# A nanobody against ribosomal protein uL22

The target was the bacterial large ribosomal subunit protein uL22.

Target sequence: MEFTAKQNNIRVSPQKLRLLVDLVRGKNVQKAIDEMHFSTKKLSKTVEKLLKSAVNNASQSRGVNLDNLYVKRAFVGKGPTMKRFMTRARGGASNILKRSSHITVILDEKQ

Starting nanobody (numbered sequentially along the chain): DVQLQASGGGSVQAGGSLRLSCVASQNVSAFLSTGWYRQVPGSQRERVALILAHLTVYAGSVEGRFTISRDNAKNSIYLQMNNLKPEDSAVYYCRAYRDTAYWGQGTQVTVSS

Structure prediction before any mutation:
């Protein structure tokens, strides 16, 4: 039985977020949460929160052994890219790209 | 081996409170999870509250009324049960998990209306 959590519109590029997501894929979910918890990276708190949400979803099912949950799938989708206007000192203007991401984690009970 | 001793059960009127205690023979911080289950005769044991590495989970029927805590210095796990209801009546077991589940002997909780 699979347990899913998703978060959309994370204000970070998909490439940067995929680096963290790749670290948790396939791991026992408690180990993955522990690694994200002690990481100094700012994005690790976002991934930690999402993993906890998936565990809470799993906890609502009877007969699931929460100690055997692992990250079966984890993937990042591209979100909207926004342009931000910035006025230069010489009266010109430039655009700054603000990328976003969607993240999905899927847990399953290891047999 | 691992031994768990549960206590604190008893009889109480609906709306009352009880505090369950579970003392482990080994360091409780060495377990992946620790918590409380309950069972009424004829039913399967159900999860009530569980402390995982960095989160705590509660059964929906007890959320907001029960609070689990752990005291590593005393090798103890506690369940504070407030606003008790007759349907909370069960034998309560403490559980610790490392490579397999270890169970306490249970303590009876009886809530009269």
């Amino acid at each position: 039985m699979e347990f899913t959590a998703k978060q959309n519109n994370i204000r970070v590029s998909p490439q940067k977020l995929r680096l963290l997501v790749d670290l948790v894929r396939g791991k026992n979910v408690q180990k993955a949460i522990d690694e994200m918890h002690f990481s100094t990276k700012k994005l690790s708190k976002t991934v930690e929160k999402l993993l906890k949400s998936a565990v809470n979803n799993a906890s609502q099912s009877r007969g699931v052994n929460l100690d055997n949950l692992y990250v079966k799938r984890a993937f990042v989708g591209k979100g909207p890219t926004m342009k931000r206007f910035m006025t230069r000192a010489r009266g010109g203007a430039s655009n700054i790209l603000k990328r976003s991401s969607h993240i999905t984690v899927i847990l399953d009970e290891k047999q | 081996d691992v031994q768990l001793q549960a206590s604190g059960g008893g009889s109480v009127q609906a709306g009352g409170s009880l505090r369950l205690s579970c003392v482990a023979s080994q360091n409780v911080s060495a377990f992946l999870s620790t918590g409380w289950y309950r069972q009424v005769p004829g039913s399967q044991r159900e999860r009530v509250a569980l402390i995982l590495a960095h989160l705590t989970v509660y059964a929906g029927s007890v959320e907001g009324r029960f609070t689990i805590s752990r005291d590593n210095a005393k090798n103890s796990i506690y369940l504070q049960m407030n606003n008790l209801k007759p349907e909370d009546s069960a034998v309560y077991y403490c559980r610790a998990y490392r490579d397999t589940a270890y169970w306490g002997q249970g303590t009876q909780v009886t809530v009269s209306s």

All structures and binding outcomes described here were computed rather than measured.

## The region around the target's Gln30

The first variant carried Leu52Asp in the binder's CDR2, where leucine had rested against the target's Gln30. It was predicted to engage the target far less tightly than the baseline, the starting design. No reliable docking emerged, perhaps because a charged group was costly to bury in place of leucine.

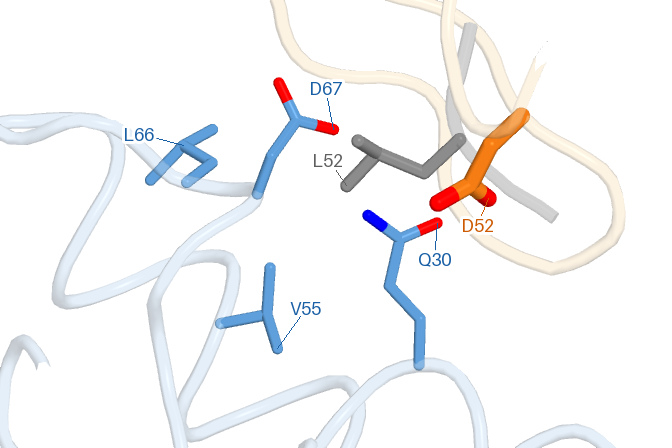
Leu52Asp overlaid on the baseline pose near Gln30, Val55, Leu66 and Asp67, with the old side chain gray, the new one orange and target residues blue. These views use one predicted model apiece and draw its polar contacts as dashes; the text follows the consensus of the predictions, so the two can differ.

The next variant combined Leu32Ser + Ser33Pro + Ala53Thr + Tyr97Lys. In CDR1, Leu32 had grazed the target's Gln30 and Asp67, and Ser33 had hydrogen-bonded to Asp67. The backbone of Ala53 in CDR2 had bonded to Gln30, and Tyr97 in CDR3 had leaned on Asp67.

In the model, this binder held on more tightly, and it became the baseline. Ser32 hydrogen-bonded to Gln30, Pro33 lay against the target's Leu66 and Asp67, Thr53 met Gln30 and Asp34, and Lys97 stayed against Asp67. The binder's Leu50 lost its packing with Leu66. The loops may have fitted better overall, but no single mutation could be credited.

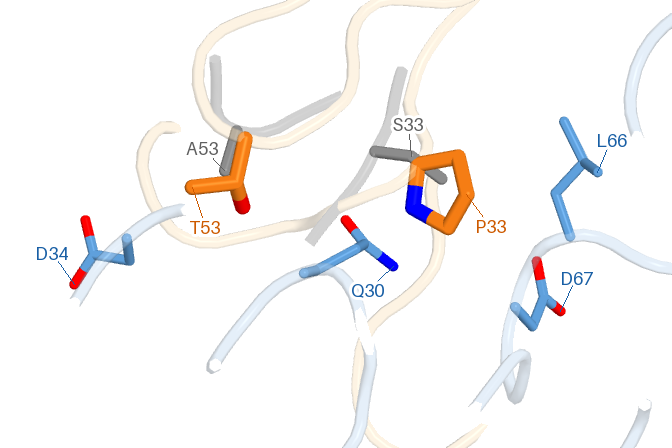
Ser33Pro and Ala53Thr with target residues Gln30, Asp34, Leu66 and Asp67.

## The binder's His54 and its neighbors

His54Leu replaced a CDR2 histidine that touched the target's Ile33, Asp34, His37 and Phe38, hydrogen-bonded to Asp34, and bonded through its backbone to the target's Lys52. The variant was expected to bind less readily than the baseline. Leucine kept most of these contacts but lost Phe38 and the bond to Asp34. The site appeared to suit a flat, polar ring better than a purely hydrophobic group.

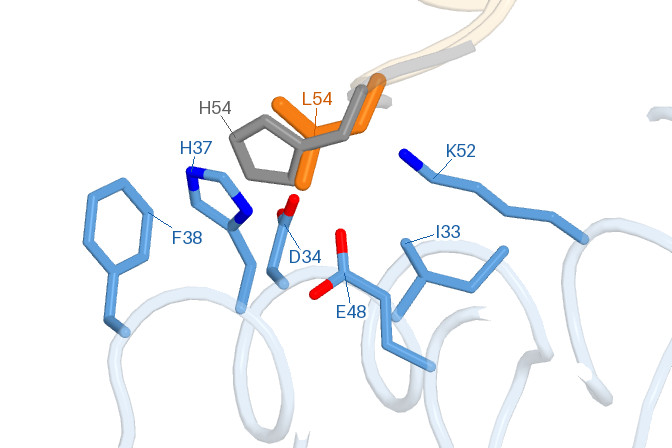
His54Leu among target residues Ile33, Asp34, His37, Phe38 and Lys52.

Ser32Gly + His54Gln + Leu55Val + Lys97Asp altered that histidine again, along with the serine bonded to Gln30, the leucine lying against the target's Lys52 and Val55, and the lysine beside Asp67. Predicted binding fell steeply, and the binder could not be placed with confidence. Repulsion between the new aspartate and Asp67 was one plausible cause, inseparable from the other changes.

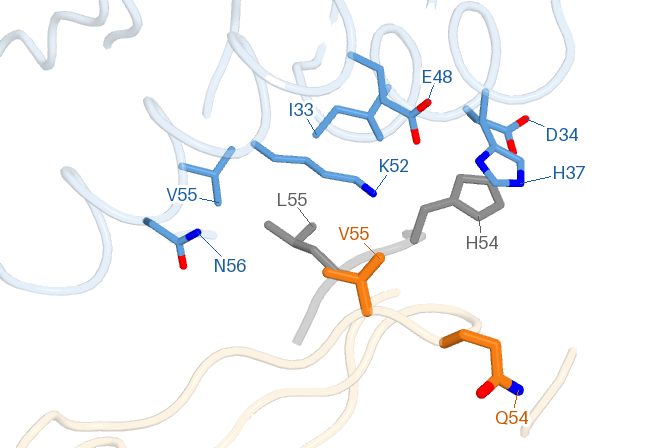
His54Gln and Leu55Val overlaid on the baseline pose near the target's Ile33, Asp34, His37, Lys52 and Val55.

In Ser32Gln + Leu52Gly + Thr56Ser + Val57Asp, the original binder residues at 32 and 52 had contacted Gln30, Thr56 had brushed the target's Asn56, and Val57 had rested on its Ser59. The computed effect was strongly unfavorable, with no dependable model of the complex. Stripping nonpolar surface from positions 52 and 57 may have contributed.

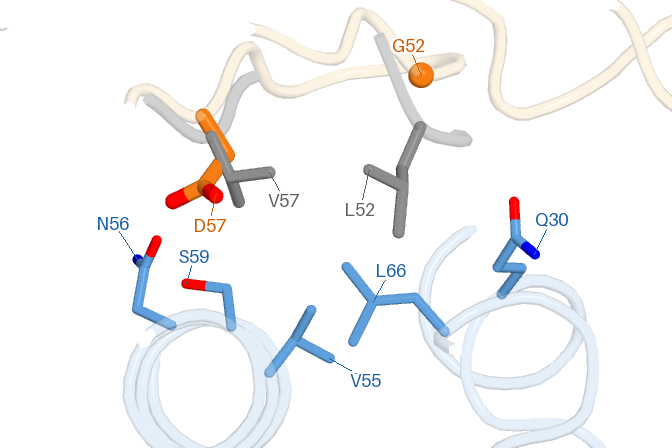
Val57Asp and Leu52Gly superimposed on the baseline pose near the target's Gln30, Val55, Asn56, Ser59 and Leu66.

Ser32Asn + Thr53Gly + His54Tyr + Leu55Met changed the serine bonded to Gln30, the threonine against Gln30 and Asp34, the histidine bonded to Asp34, and the leucine against the target's Lys52 and Val55. This binder was predicted to engage the target less tightly than the baseline.

Asn32 and Met55 preserved their predecessors' contacts, and Leu50 regained Leu66. However, Gly53 only skimmed Asp34, Tyr54 lost the target's Ile33 and the bond to Asp34, and framework Arg47 lost a bond to the backbone of the target's Ser61. Thinner contact with the helix carrying Asp34 was a possible explanation.

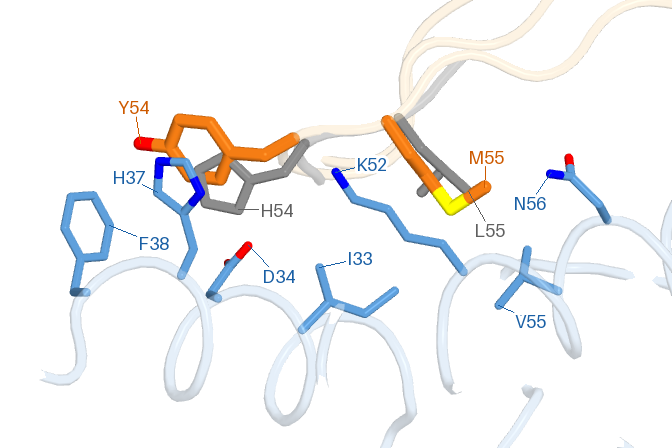
His54Tyr and Leu55Met with the target's Ile33, Asp34, His37, Phe38, Lys52 and Val55.

## CDR3 and the target's Asp67 loop

Lys97Phe exchanged the lysine lying against Asp67 for an uncharged ring. The binder was modelled as holding on more tightly, and this variant became the baseline. Phe97 also lay against Asp67, while the backbones of the binder's Ser32 and Thr53 gained hydrogen bonds to Gln30. Lysine had formed no salt bridge despite its opposite charge, so little was given up, and the rigid ring may have helped seat the other loops.

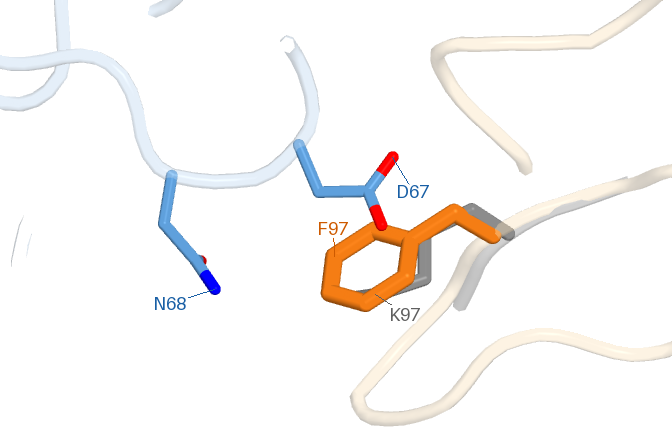
Lys97Phe beside target residues Asp67 and Asn68.

Phe97Leu then put a branched hydrophobic side chain in place of the ring against Asp67. The variant was expected to bind far less readily, and its position on the target was uncertain. Because tyrosine and lysine had both been accommodated here, reach or shape probably mattered more than hydrophobicity.

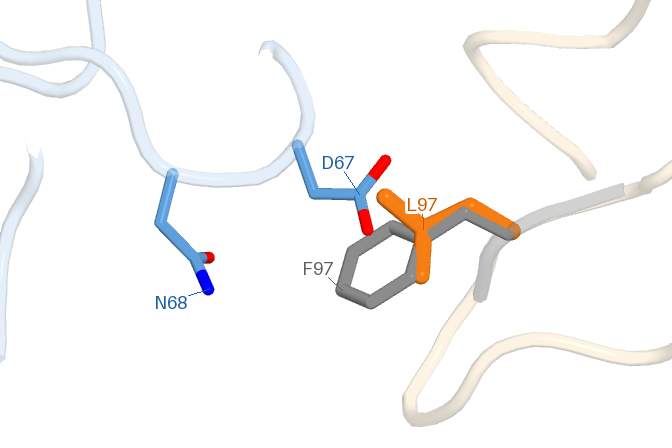
Phe97Leu overlaid on the baseline pose beside the target's Asp67 and Asn68.

Thr53Arg + Leu55Asp + Thr56Leu + Phe97Val replaced the same ring together with a stretch of CDR2. There, Thr53 had hydrogen-bonded to Gln30 and touched Asp34, Leu55 had met the target's Lys52 and Val55, and Thr56 had made no consistent contact. Computed binding dropped sharply, leaving no trustworthy arrangement. Crowding by arginine, a buried aspartate and the short reach of valine were all possible causes.

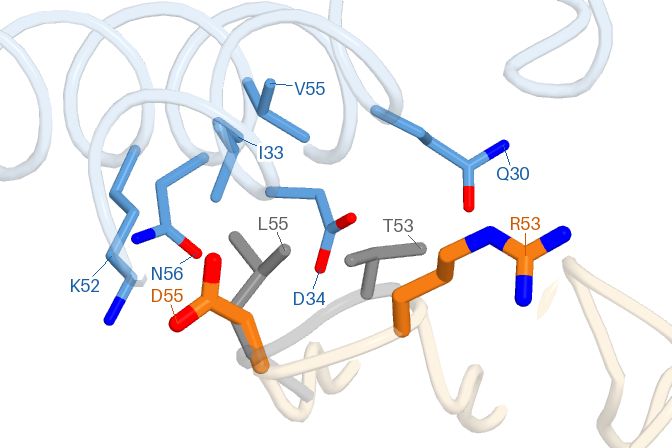
Thr53Arg and Leu55Asp superimposed on the baseline pose near the target's Gln30, Asp34, Lys52 and Val55.

## CDR2 against the target's helices

Leu55Asp was next made alone, replacing the leucine that lay against the target's Lys52 and Val55. Its predicted effect was strongly unfavorable, and no convincing complex formed. Although the nearby lysine offered an opposite charge, leucine had probably been using its hydrocarbon stem and the adjacent valine as a nonpolar surface, which would suit aspartate poorly.

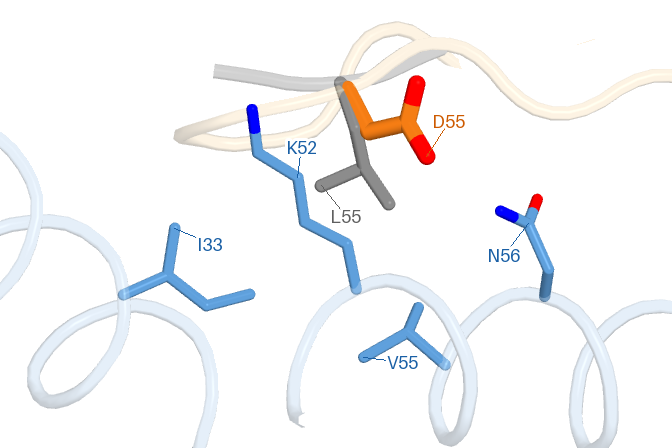
Leu55Asp overlaid on the baseline pose near the target's Ile33, Lys52, Val55 and Asn56.

Thr53Ala restored the starting residue where threonine had touched Asp34 and bonded to Gln30 through both backbone and side chain. The variant was predicted to engage the target far less tightly than the baseline. Alanine touched the target's Gln30 and Ile33 without those bonds. The binder's Ser32 also lost its backbone bond to Gln30, and His54 lost contact with Ile33. Threonine thus seemed to support its neighbors in this baseline, although the starting design had accommodated alanine.

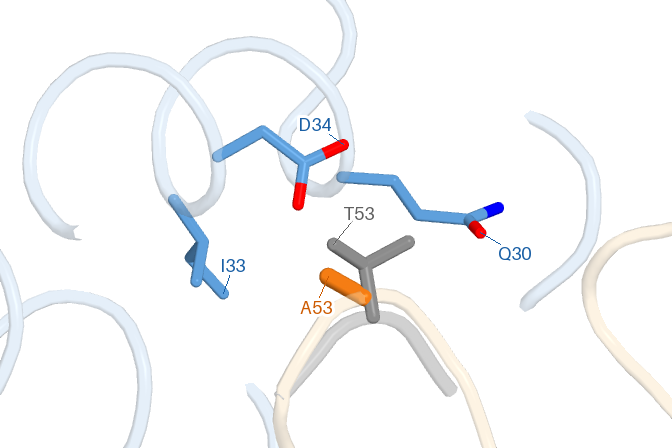
Thr53Ala with target residues Gln30, Ile33 and Asp34.

Leu55Trp enlarged the side chain facing the target's Lys52 and Val55. The modelled binder held on much more loosely than the baseline. Tryptophan kept both contacts and also reached the target's Ile33, but Ser32 lost its backbone bond to Gln30, and Arg47 lost its packing with Ser59 and its bond to Ser61. The bulky ring probably shifted the binder, gaining a local contact at the expense of distant ones.

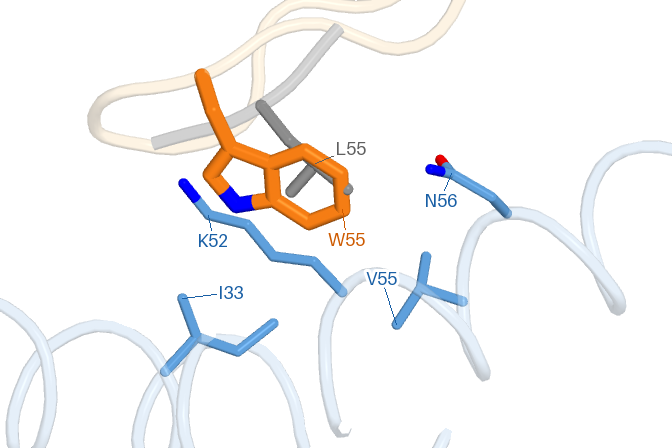
Leu55Trp among the target's Ile33, Lys52, Val55 and Asn56.

## CDR1 and the flanks of CDR2

Pro33Gln replaced the CDR1 proline resting against the target's Leu66 and Asp67. The variant was expected to bind far less readily than the baseline. Glutamine touched Gln30 and hydrogen-bonded to Asp67, yet Ser32 lost its bonds to Gln30, and neither position 33 nor the binder's Leu52 still met Leu66. The compact, rigid proline had probably held CDR1 in a shape worth more than the new bond.

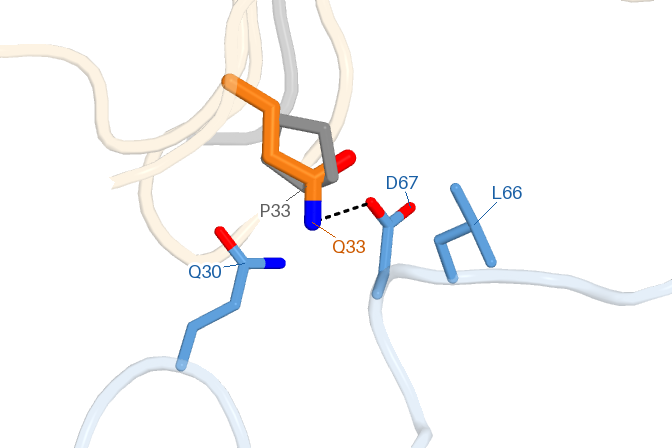
Pro33Gln with target residues Gln30, Leu66 and Asp67.

Ser32Thr + Leu52Ile + Val57Ile + Tyr58Phe made chemically conservative exchanges. In the baseline, Ser32 bonded to Gln30, Leu52 touched Gln30 and Leu66, Val57 touched Ser59, and the backbone of Tyr58 bonded to the target's Gln60. Predicted binding declined steeply, with no well-defined binding mode. The contacts did not explain why, although altered branching or added bulk may have disturbed a close fit.

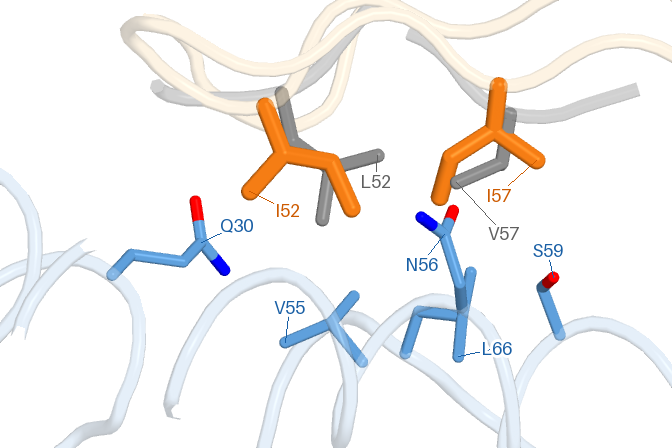
Leu52Ile and Val57Ile near the target's Gln30, Val55, Asn56, Ser59 and Leu66.

Ser32Lys + Leu52Asn + Thr53Val + Phe97Leu changed the serine, leucine and threonine gathered around Gln30, as well as the ring against Asp67. The computed effect was strongly unfavorable, and the docking was again unreliable. Phe97Leu had done as much alone, so the result said little about the other mutations.

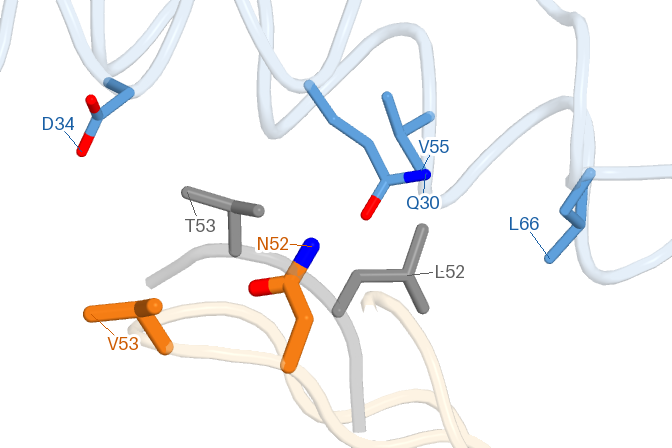
Thr53Val and Leu52Asn overlaid on the baseline pose near the target's Gln30, Asp34, Val55 and Leu66.

Leu50Ile + His54Arg + Tyr58Asn + Phe97Gly replaced a leucine that only grazed Leu66, the histidine bonded to Asp34, the tyrosine whose backbone bonded to Gln60, and the ring against Asp67. This binder was predicted to engage the target far less tightly than the baseline and found no settled placement. Losing the rings at positions 54 and 97 was a plausible cause, though it was not isolated.

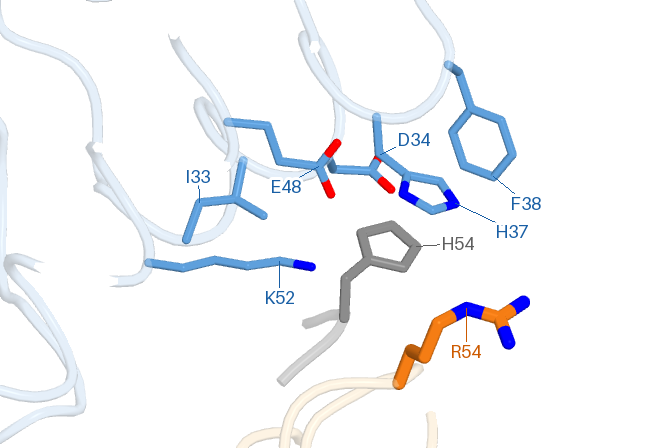
His54Arg superimposed on the baseline pose among the target's Ile33, Asp34, His37, Phe38, Glu48 and Lys52.

## The whole interface

The best design carried Leu32Ser + Ser33Pro + Ala53Thr + Tyr97Phe relative to the start. It had a confidently modelled interface and was predicted to bind better than the starting nanobody.

Final sequence: DVQLQASGGGSVQAGGSLRLSCVASQNVSAFSPTGWYRQVPGSQRERVALILTHLTVYAGSVEGRFTISRDNAKNSIYLQMNNLKPEDSAVYYCRAFRDTAYWGQGTQVTVSS

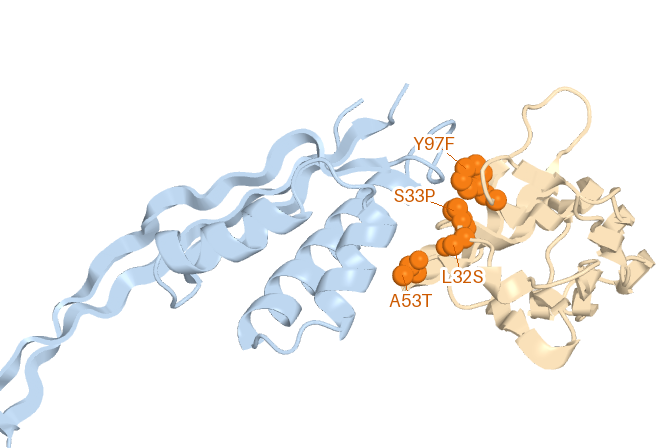
The final complex, with the target pale blue, the binder pale orange and side chains differing from the start as orange spheres.

On the target's helices, the predictions favored small hydroxyl-bearing residues, Ser32 and Thr53, hydrogen-bonded to Gln30, with the binder's Leu52 bridging Gln30 and Leu66. They favored histidine at binder position 54, able both to bond to Asp34 and to fit against the target's Ile33, His37 and Phe38. Position 55 did best with leucine, a medium-sized nonpolar group against the target's Lys52 and Val55.

At the target's loop, the predictions favored a rigid proline at binder position 33 and phenylalanine at 97. Arg95 supplied a salt bridge to Asp67, and Arg47 bonded to the backbone of the target's Ser59, Ser61 and Val64, although neither arginine was varied.

The predictions argued against aspartate at binder positions 52 and 55, tryptophan at 55, leucine at 54 or 97, alanine at 53 and glutamine at 33. They favored keeping the hydrogen bonds around Gln30 intact over adding a new contact that disturbed them.